The starting design was a nanobody directed against a phage gp6-like head-tail connector protein.

Target sequence: MITLERAKLQCRVDHDDEDVLFLEWIAQADEEIAIDIDRKIISNESERTSETDIVDCKKLDNARLVFIEYKYSRSLEGKPQAYWDILQPIREMGV

Starting nanobody: QVQLQESGGGLVQPGGSLRLSCAASGFTFSRAEMSWVRQAPGEGREWVSDISASGRYKYYADSVKGRFTIARDNVKNTLYLLMDSLKSDDTAVYYCARDSYDSSTGKLYTYWGQGTQVTVSS

In silico complex, binder last:
């Protein structure tokens, strides 16, 4: 889980003018990561409904932070390679 | 094969409106974040707008905020850019874009359409 404060720290932002954008990027990061790994992210093992469900962890937080920084920087080349490098070992091999 | 085909460009007067379309095929459109990017003659590419896979999250460059609207139709596999209050600075070739991760090679590819020309005459 990424807090607003942690996301702003990642981007070296020290004001509140973009707080709504950061909250939207945090929420979008969860949607994008779940799609990109083709796995449901759950908070703890008691929520498991499928073998491929993944319990939220620090590695996913790292992917969230890279995604948020990409949105903040407005990169033209899409999600950065670092994002994919973090997720590749976690990704379900369904395709 | 990923294919992106932009259309809807043209010549328009300042203050006018245009609606750009991008027809997508060769991938699962509903699972992809999509972008509009533009390039004016002799300049680098400029990011214009993003829309999330679901269409729930939409973002705009400051230069177009309040004038342009991004949308998608995941049934028709089509991305849109509704441009209002057009200015001469909006003259450019407009491209839709998406990234694609190839798990077999571990490489990221960004795909671009052919572009559609928008010209705002003064």
């Amino acid at each position: 889980m990424i807090t607003l404060e942690r996301a702003k720290l990642q981007c070296r932002v020290d004001h509140d003018d973009e707080d709504v954008l950061f909250l939207e990027w945090i929420a979008q990061a969860d949607e994008e990561i779940a799609i990109d790994i083709d796995r449901k992210i759950i908070s703890n093992e008691s929520e498991r409904t499928s073998e491929t469900d993944i319990v939220d962890c620090k590695k996913l937080d790292n992917a969230r932070l890279v995604f948020i920084e990409y949105k903040y920087s407005r990169s033209l080349e899409g999600k950065p390679q670092a994002y994919w490098d973090i997720l590749q070992p976690i990704r379900e091999m369904g395709v | 094969q990923v294919q992106l085909q932009e259309s809807g460009g043209g010549l328009v007067q300042p203050g006018g409106s245009l609606r750009l379309s991008c027809a997508a095929s060769g991938f699962t459109f509903s699972r992809a974040e999509m972008s509009w990017v533009r390039q004016a003659p002799g300049e680098g590419r400029e990011w214009v707008s993003d829309i999330s896979a679901s269409g729930r999250y939409k973002y705009y460059a400051d230069s177009v905020k309040g004038r342009f609207t991004i949308a998608r139709d995941n049934v028709k596999n089509t991305l849109y850019l509704l441009m209002d209050s057009l200015k001469s600075d909006d003259t450019a070739v407009y491209y839709c874009a998406r990234d694609s991760y190839d798990s077999s090679t571990g490489k990221l590819y960004t795909y671009w359409g052919q572009g559609t020309q928008v010209t705002v005459s003064s």

All structures and binding effects here were computed, and none was tested experimentally. Residues are numbered sequentially along each chain, not by an antibody convention.

The nanobody's first two binding loops, CDR1 and CDR2, lay against a largely helical target surface that included Gln28, Glu31 and Lys71. Its third loop, CDR3, reached the backbone of target Glu77 and Lys79 and the helix bearing Trp84 and Gln88. From the nanobody framework, Val37 and Trp47 rested on target Leu76. Each round edited the best design so far, which at first was this one.

## Round 1: Asp50 and Leu108

Binder Asp50, which formed a salt bridge from CDR2 to target Lys71, was changed to Trp, and Leu108, which lay against target Trp84 from CDR3, to Arg. The pair was computed to be unfavorable and was dropped. No reliable binding pose emerged. Losing the salt bridge may have hurt, but neither edit was isolated.

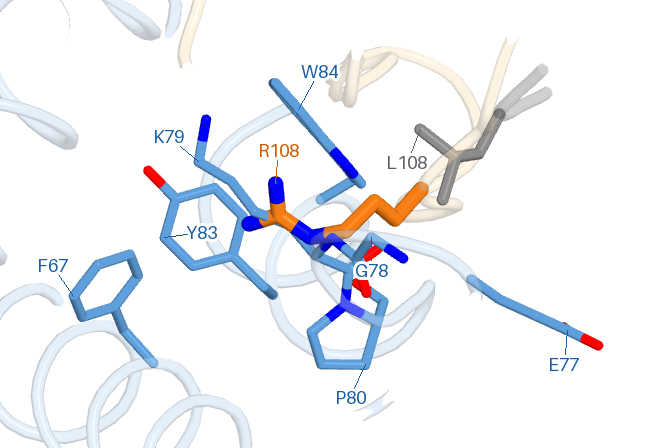
Leu108 to Arg, overlaid on the earlier pose near target Lys79 and Trp84, with the old side chain gray, the new one orange and target residues blue. Only one of the repeated predictions is pictured each time, with dashes for its possible hydrogen bonds; the text counts only contacts that most of the models share.

## Round 2: Ser103

The edit was Ser103 to Pro, at a CDR3 position that only grazed target Gln88 and Arg91. It was predicted to be neutral, so serine stayed. Proline brushed the same residues, suggesting that the loop tolerated its rigid ring.

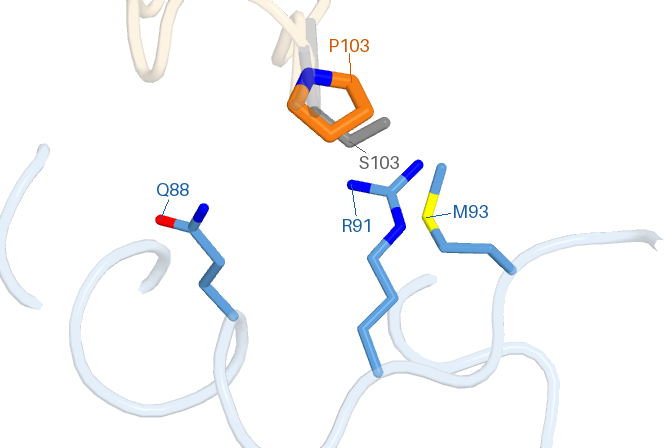
Ser103 to Pro beside target Gln88 and Arg91.

## Round 3: Ser52

In CDR2, Ser52 sat against target Gln28 and was changed to Thr. Predicted to be deleterious, the edit was discarded. The variant could not be placed with confidence. Threonine keeps the hydroxyl and adds a methyl group, so space here was probably tight.

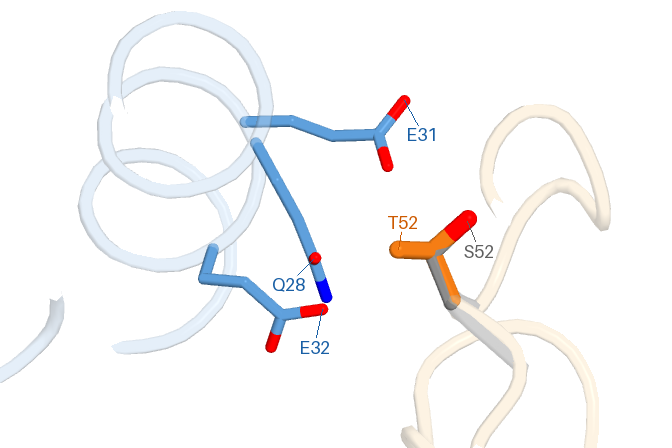
Ser52 to Thr, overlaid on the earlier pose near target Gln28, Glu31 and Glu32.

## Round 4: Tyr57 and Tyr59

This round combined Tyr57 to Leu and Tyr59 to Trp in CDR2. Tyr57 had touched target Glu24, Ala27 and Gln28, while Tyr59 had touched Leu21, Trp25 and Lys71 and hydrogen-bonded to Gln28. The combination was computed to be unfavorable, and both tyrosines stayed. Without a dependable pose, either the lost ring or the enlarged one could have been responsible.

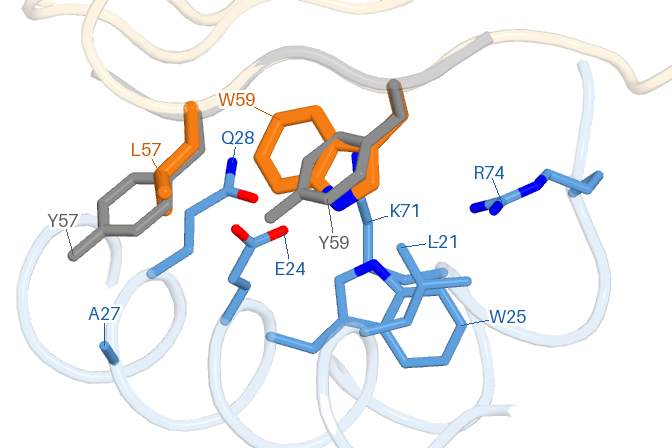
Tyr57 to Leu and Tyr59 to Trp, overlaid on the earlier pose near target Glu24, Trp25 and Gln28.

## Round 5: Glu33

Glu33 in CDR1 was changed to Ala. It had hydrogen-bonded to target Gln28 and Tyr70 and paired with Lys71, while lying near the like charge of Glu32. The edit was predicted to be deleterious and was not kept. No clear pose resulted, but the glutamate's polar contacts apparently outweighed any repulsion.

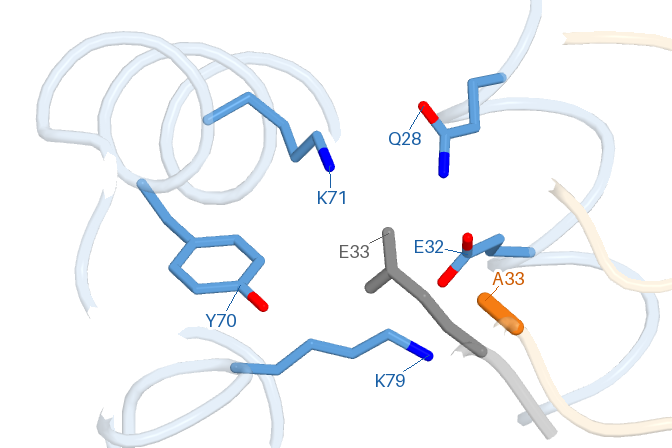
Glu33 to Ala among target Gln28, Glu32, Tyr70 and Lys71.

## Round 6: Arg31

Arg31 to Met replaced a CDR1 residue that rested on target Ile35, hydrogen-bonded to its backbone and formed a salt bridge with Asp38. This was computed to be unfavorable, so arginine remained. The pose was uncertain. Methionine offers a long, flexible chain without the charged tip, which was probably the part that mattered.

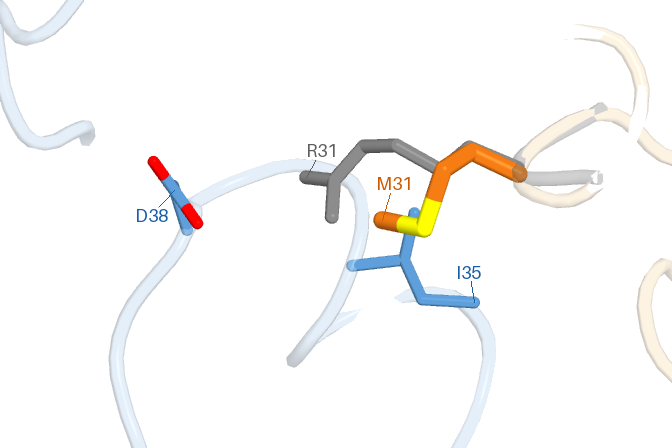
Arg31 to Met, overlaid on the earlier pose near target Ile35 and Asp38.

## Round 7: Tyr59

Binder Tyr59, nestled among target Leu21, Trp25, Gln28 and Lys71, was changed to Glu. The effect was predicted to be deleterious, and the variant was set aside. It had no trustworthy pose. A carboxylate would plausibly suit the nonpolar neighbors poorly and might be repelled by target Glu24.

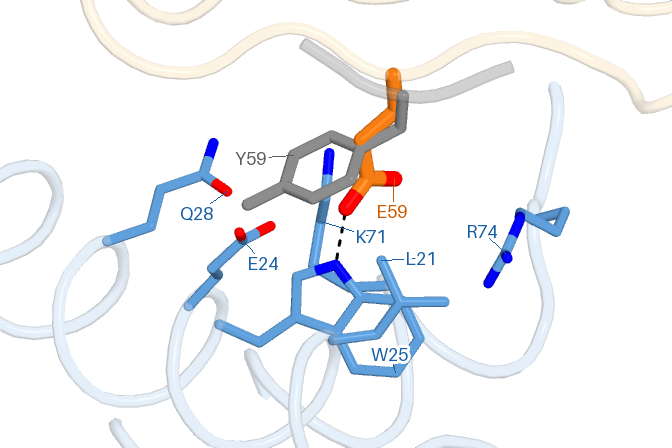
Tyr59 to Glu near target Leu21, Glu24, Trp25 and Lys71.

## Round 8: Arg31 and Tyr101

Binder Arg31, the partner of target Ile35 and Asp38, was changed to Ile. Alongside it came Tyr101 to Asp in CDR3, where the tyrosine had touched target Trp84 and hydrogen-bonded to Gln88. Together they were computed to be unfavorable, and neither was retained. No convincing pose was found. The missing salt bridge, the missing ring or both could explain the result.

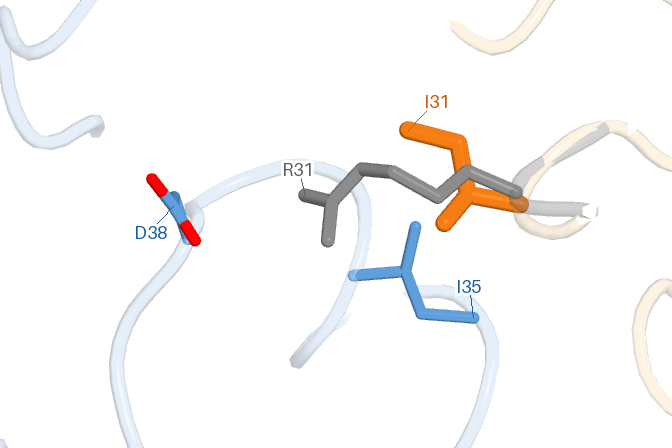
Arg31 to Ile, overlaid on the earlier pose near target Ile35 and Asp38.

## Round 9: Tyr57

The binder's Tyr57, lying across target Glu24, Ala27 and Gln28, was changed to Arg. The edit was predicted to be deleterious and went no further. The binder's placement was unresolved. Although arginine could in principle pair with Glu24, this helix surface may be better covered by a flat ring.

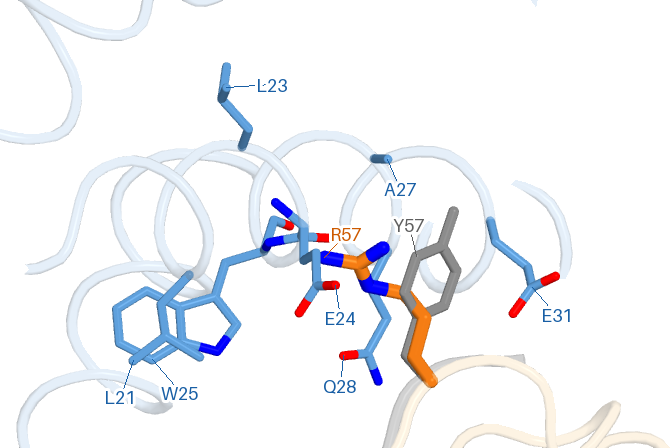
Tyr57 to Arg, overlaid on the earlier pose near target Glu24, Ala27 and Gln28.

## Round 10: Tyr59

Tyr59 to His replaced the binder ring that touched target Leu21, Trp25 and Lys71 and hydrogen-bonded to Gln28. It was computed to be favorable, and this variant became the best design so far.

Histidine lay against target Trp25 and hydrogen-bonded to it and to Glu24. Elsewhere, binder Ser103 gained a backbone hydrogen bond to target Gln88, and binder Thr110 lost its bond to the backbone of target Glu77. A compact polar ring may have suited this partly polar patch without bringing glutamate's negative charge.

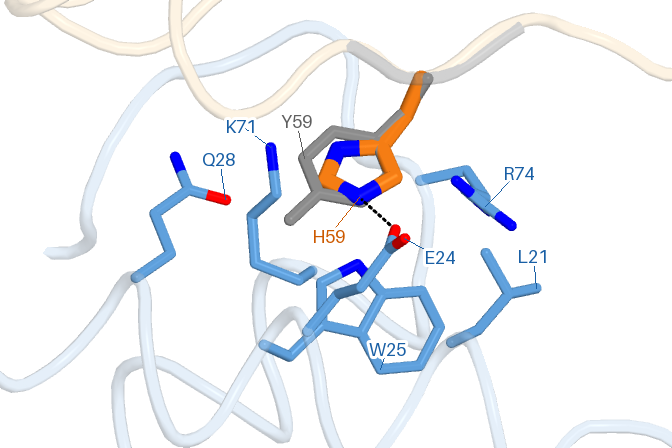
Tyr59 to His near target Glu24, Trp25 and Gln28.

## Round 11: Ser103 and Thr110

Ser103 to Pro was paired with Thr110 to Val in CDR3. The serine's backbone now bonded to target Gln88, whereas the threonine had no consistent contact. The pair was predicted to be beneficial, and both edits were carried forward.

Val110 settled against target Glu77, Pro103 only skimmed Gln88 and Arg91, and binder His59 lost its hydrogen bond to target Trp25. Valine resembles threonine in shape, so trading an unused hydroxyl for a methyl may have helped. Proline's earlier neutrality fits that reading, but it came from a different background, and valine was never tried alone.

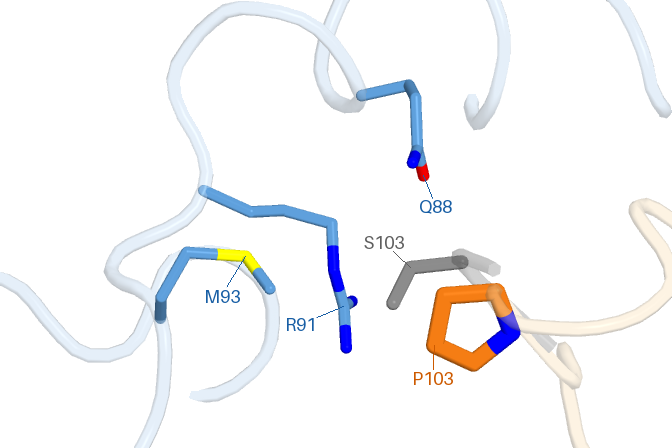
Ser103 to Pro near target Gln88, Arg91 and Met93.

## Round 12: Asp99

Asp99 in CDR3, which touched target Gly78 and hydrogen-bonded to the backbone of Lys79, was changed to Leu. Computed to be strongly unfavorable, the edit was rejected. No reliable pose remained. Leucine's side chain cannot accept a hydrogen bond and may have left the target loop's backbone without a partner.

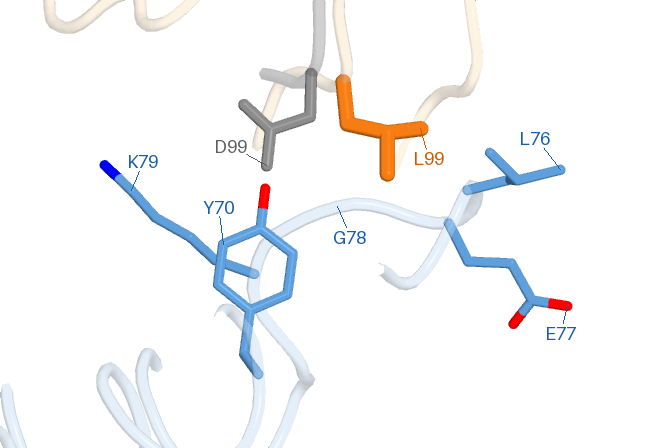
Asp99 to Leu beside target Glu77, Gly78 and Lys79.

## Round 13: Ser52

Binder Ser52 was changed to Arg. By now the serine both touched target Gln28 and hydrogen-bonded to Glu31. The edit was predicted to be severely deleterious, so serine stayed. The pose was again uncertain. As with threonine, crowding seemed likely, even with acidic target residues nearby to attract arginine.

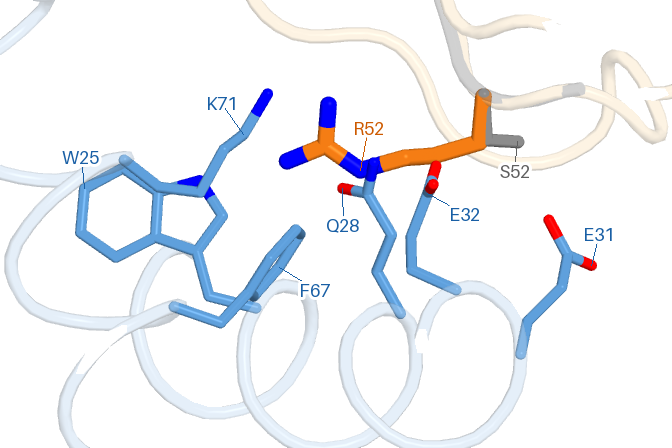
Ser52 to Arg, overlaid on the earlier pose near target Gln28, Glu31 and Glu32.

## Round 14: Leu108

Leu108 to Ser shortened the binder side chain that leaned on target Trp84. The change was computed to be favorable and joined the best design so far. Serine still touched Trp84, and binder Tyr101 gained contact with target Arg91. A smaller residue may have let CDR3 settle differently, though the contacts did not fully explain the gain.

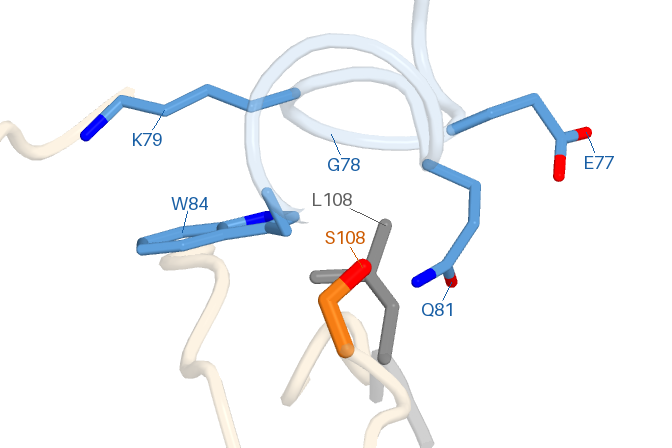
Leu108 to Ser near target Lys79, Gln81 and Trp84.

## Round 15: Asp50

Binder Asp50, still paired with target Lys71, was changed to Tyr. This was predicted to be highly deleterious and was abandoned. The variant had no credible pose. A bulky, neutral ring probably cost the salt bridge and crowded the site, as tryptophan may have done in round 1.

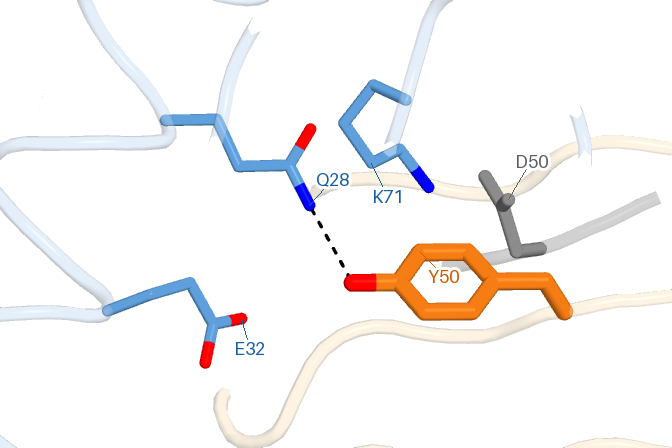
Asp50 to Tyr near target Gln28, Glu32 and Lys71.

## Round 16: Tyr101

The edit was Tyr101 to Leu, where the binder's ring lay against target Trp84 and Arg91. It was computed to be unfavorable, and tyrosine was retained. Leucine reached Trp84 but not Arg91, while binder Ser108 left Trp84 and hydrogen-bonded to the backbone of target Lys79. The longer aromatic side chain seemed better able to span this patch.

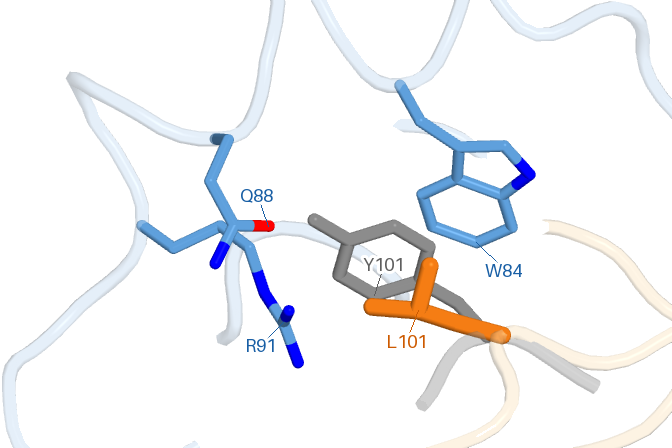
Tyr101 to Leu near target Trp84, Gln88 and Arg91.

## Round 17: Ser54

Ser54 in CDR2, hydrogen-bonded to target Glu31, was changed to Arg. The effect was predicted to be strongly deleterious, and the edit was dropped. No pose could be trusted. Arginine was perhaps too long to meet a carboxylate already within serine's reach, since opposite charges also need suitable geometry.

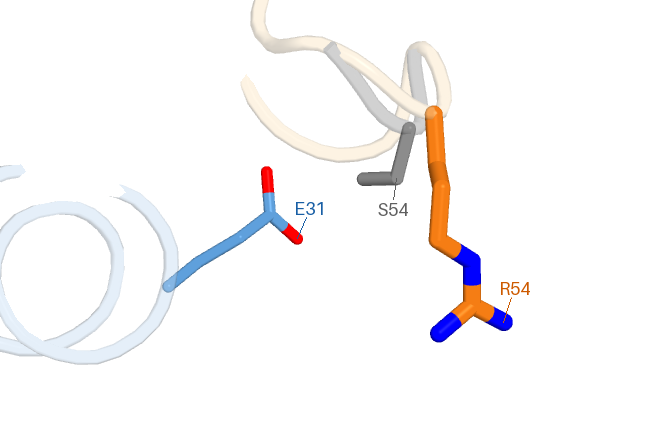
Ser54 to Arg, overlaid on the earlier pose beside target Glu31.

## Round 18: His59 and Ser108

The binder received His59 to Tyr and Ser108 to Ala. Histidine had touched target Leu21 and hydrogen-bonded to Glu24, and serine had touched target Trp84. The pair was predicted to be neutral, leaving the best design so far unchanged.

Tyr59 contacted target Leu21, Trp25 and Lys71 and hydrogen-bonded to Gln28. The backbone of Ala108 bonded to target Gln81, and binder Tyr101 shifted from target Arg91 to Gln88. The edits may have offset each other, or each may have mattered little in this background.

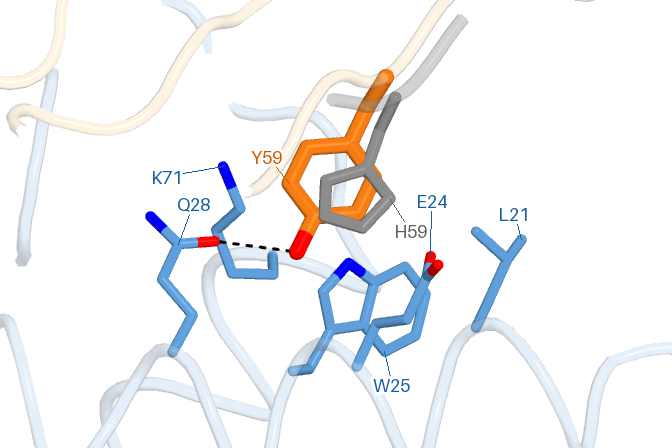
His59 to Tyr near target Leu21, Glu24, Trp25 and Gln28.

## The final design and what the predictions favor

The best design overall came from round 14 and carried Tyr59 to His, Ser103 to Pro, Leu108 to Ser and Thr110 to Val. It was computed to be far more favorable than the start, with moderate confidence in its modeled interface.

Final nanobody: QVQLQESGGGLVQPGGSLRLSCAASGFTFSRAEMSWVRQAPGEGREWVSDISASGRYKHYADSVKGRFTIARDNVKNTLYLLMDSLKSDDTAVYYCARDSYDPSTGKSYVYWGQGTQVTVSS

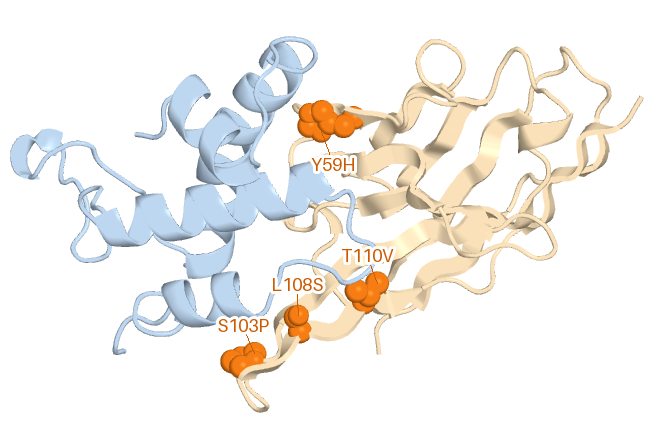
The whole final complex, with the target pale blue, the binder pale orange and side chains that differ from the start as orange spheres.

The predictions favor a binder that keeps its charged anchors: Arg31 facing target Asp38, Glu33 and Asp50 facing target Lys71, and Asp99 meeting the backbone of target Lys79. They also favor small serines at binder positions 52 and 54, close to target Glu31.

Rings are preferred along the helices, with binder Tyr57 over target Ala27 and Gln28, and binder Tyr101 across target Trp84 and Arg91. At binder position 59, histidine is favored, although tyrosine did about as well when accompanied by Ala108. In CDR3, the predictions support a small residue at 108, and Pro103 with Val110 as a pair.

They weigh against replacing the charged anchors with hydrophobic residues, removing the rings at 57, 59 or 101, and enlarging the CDR2 serines, even where an added positive charge looks like a match for the target's acidic surface.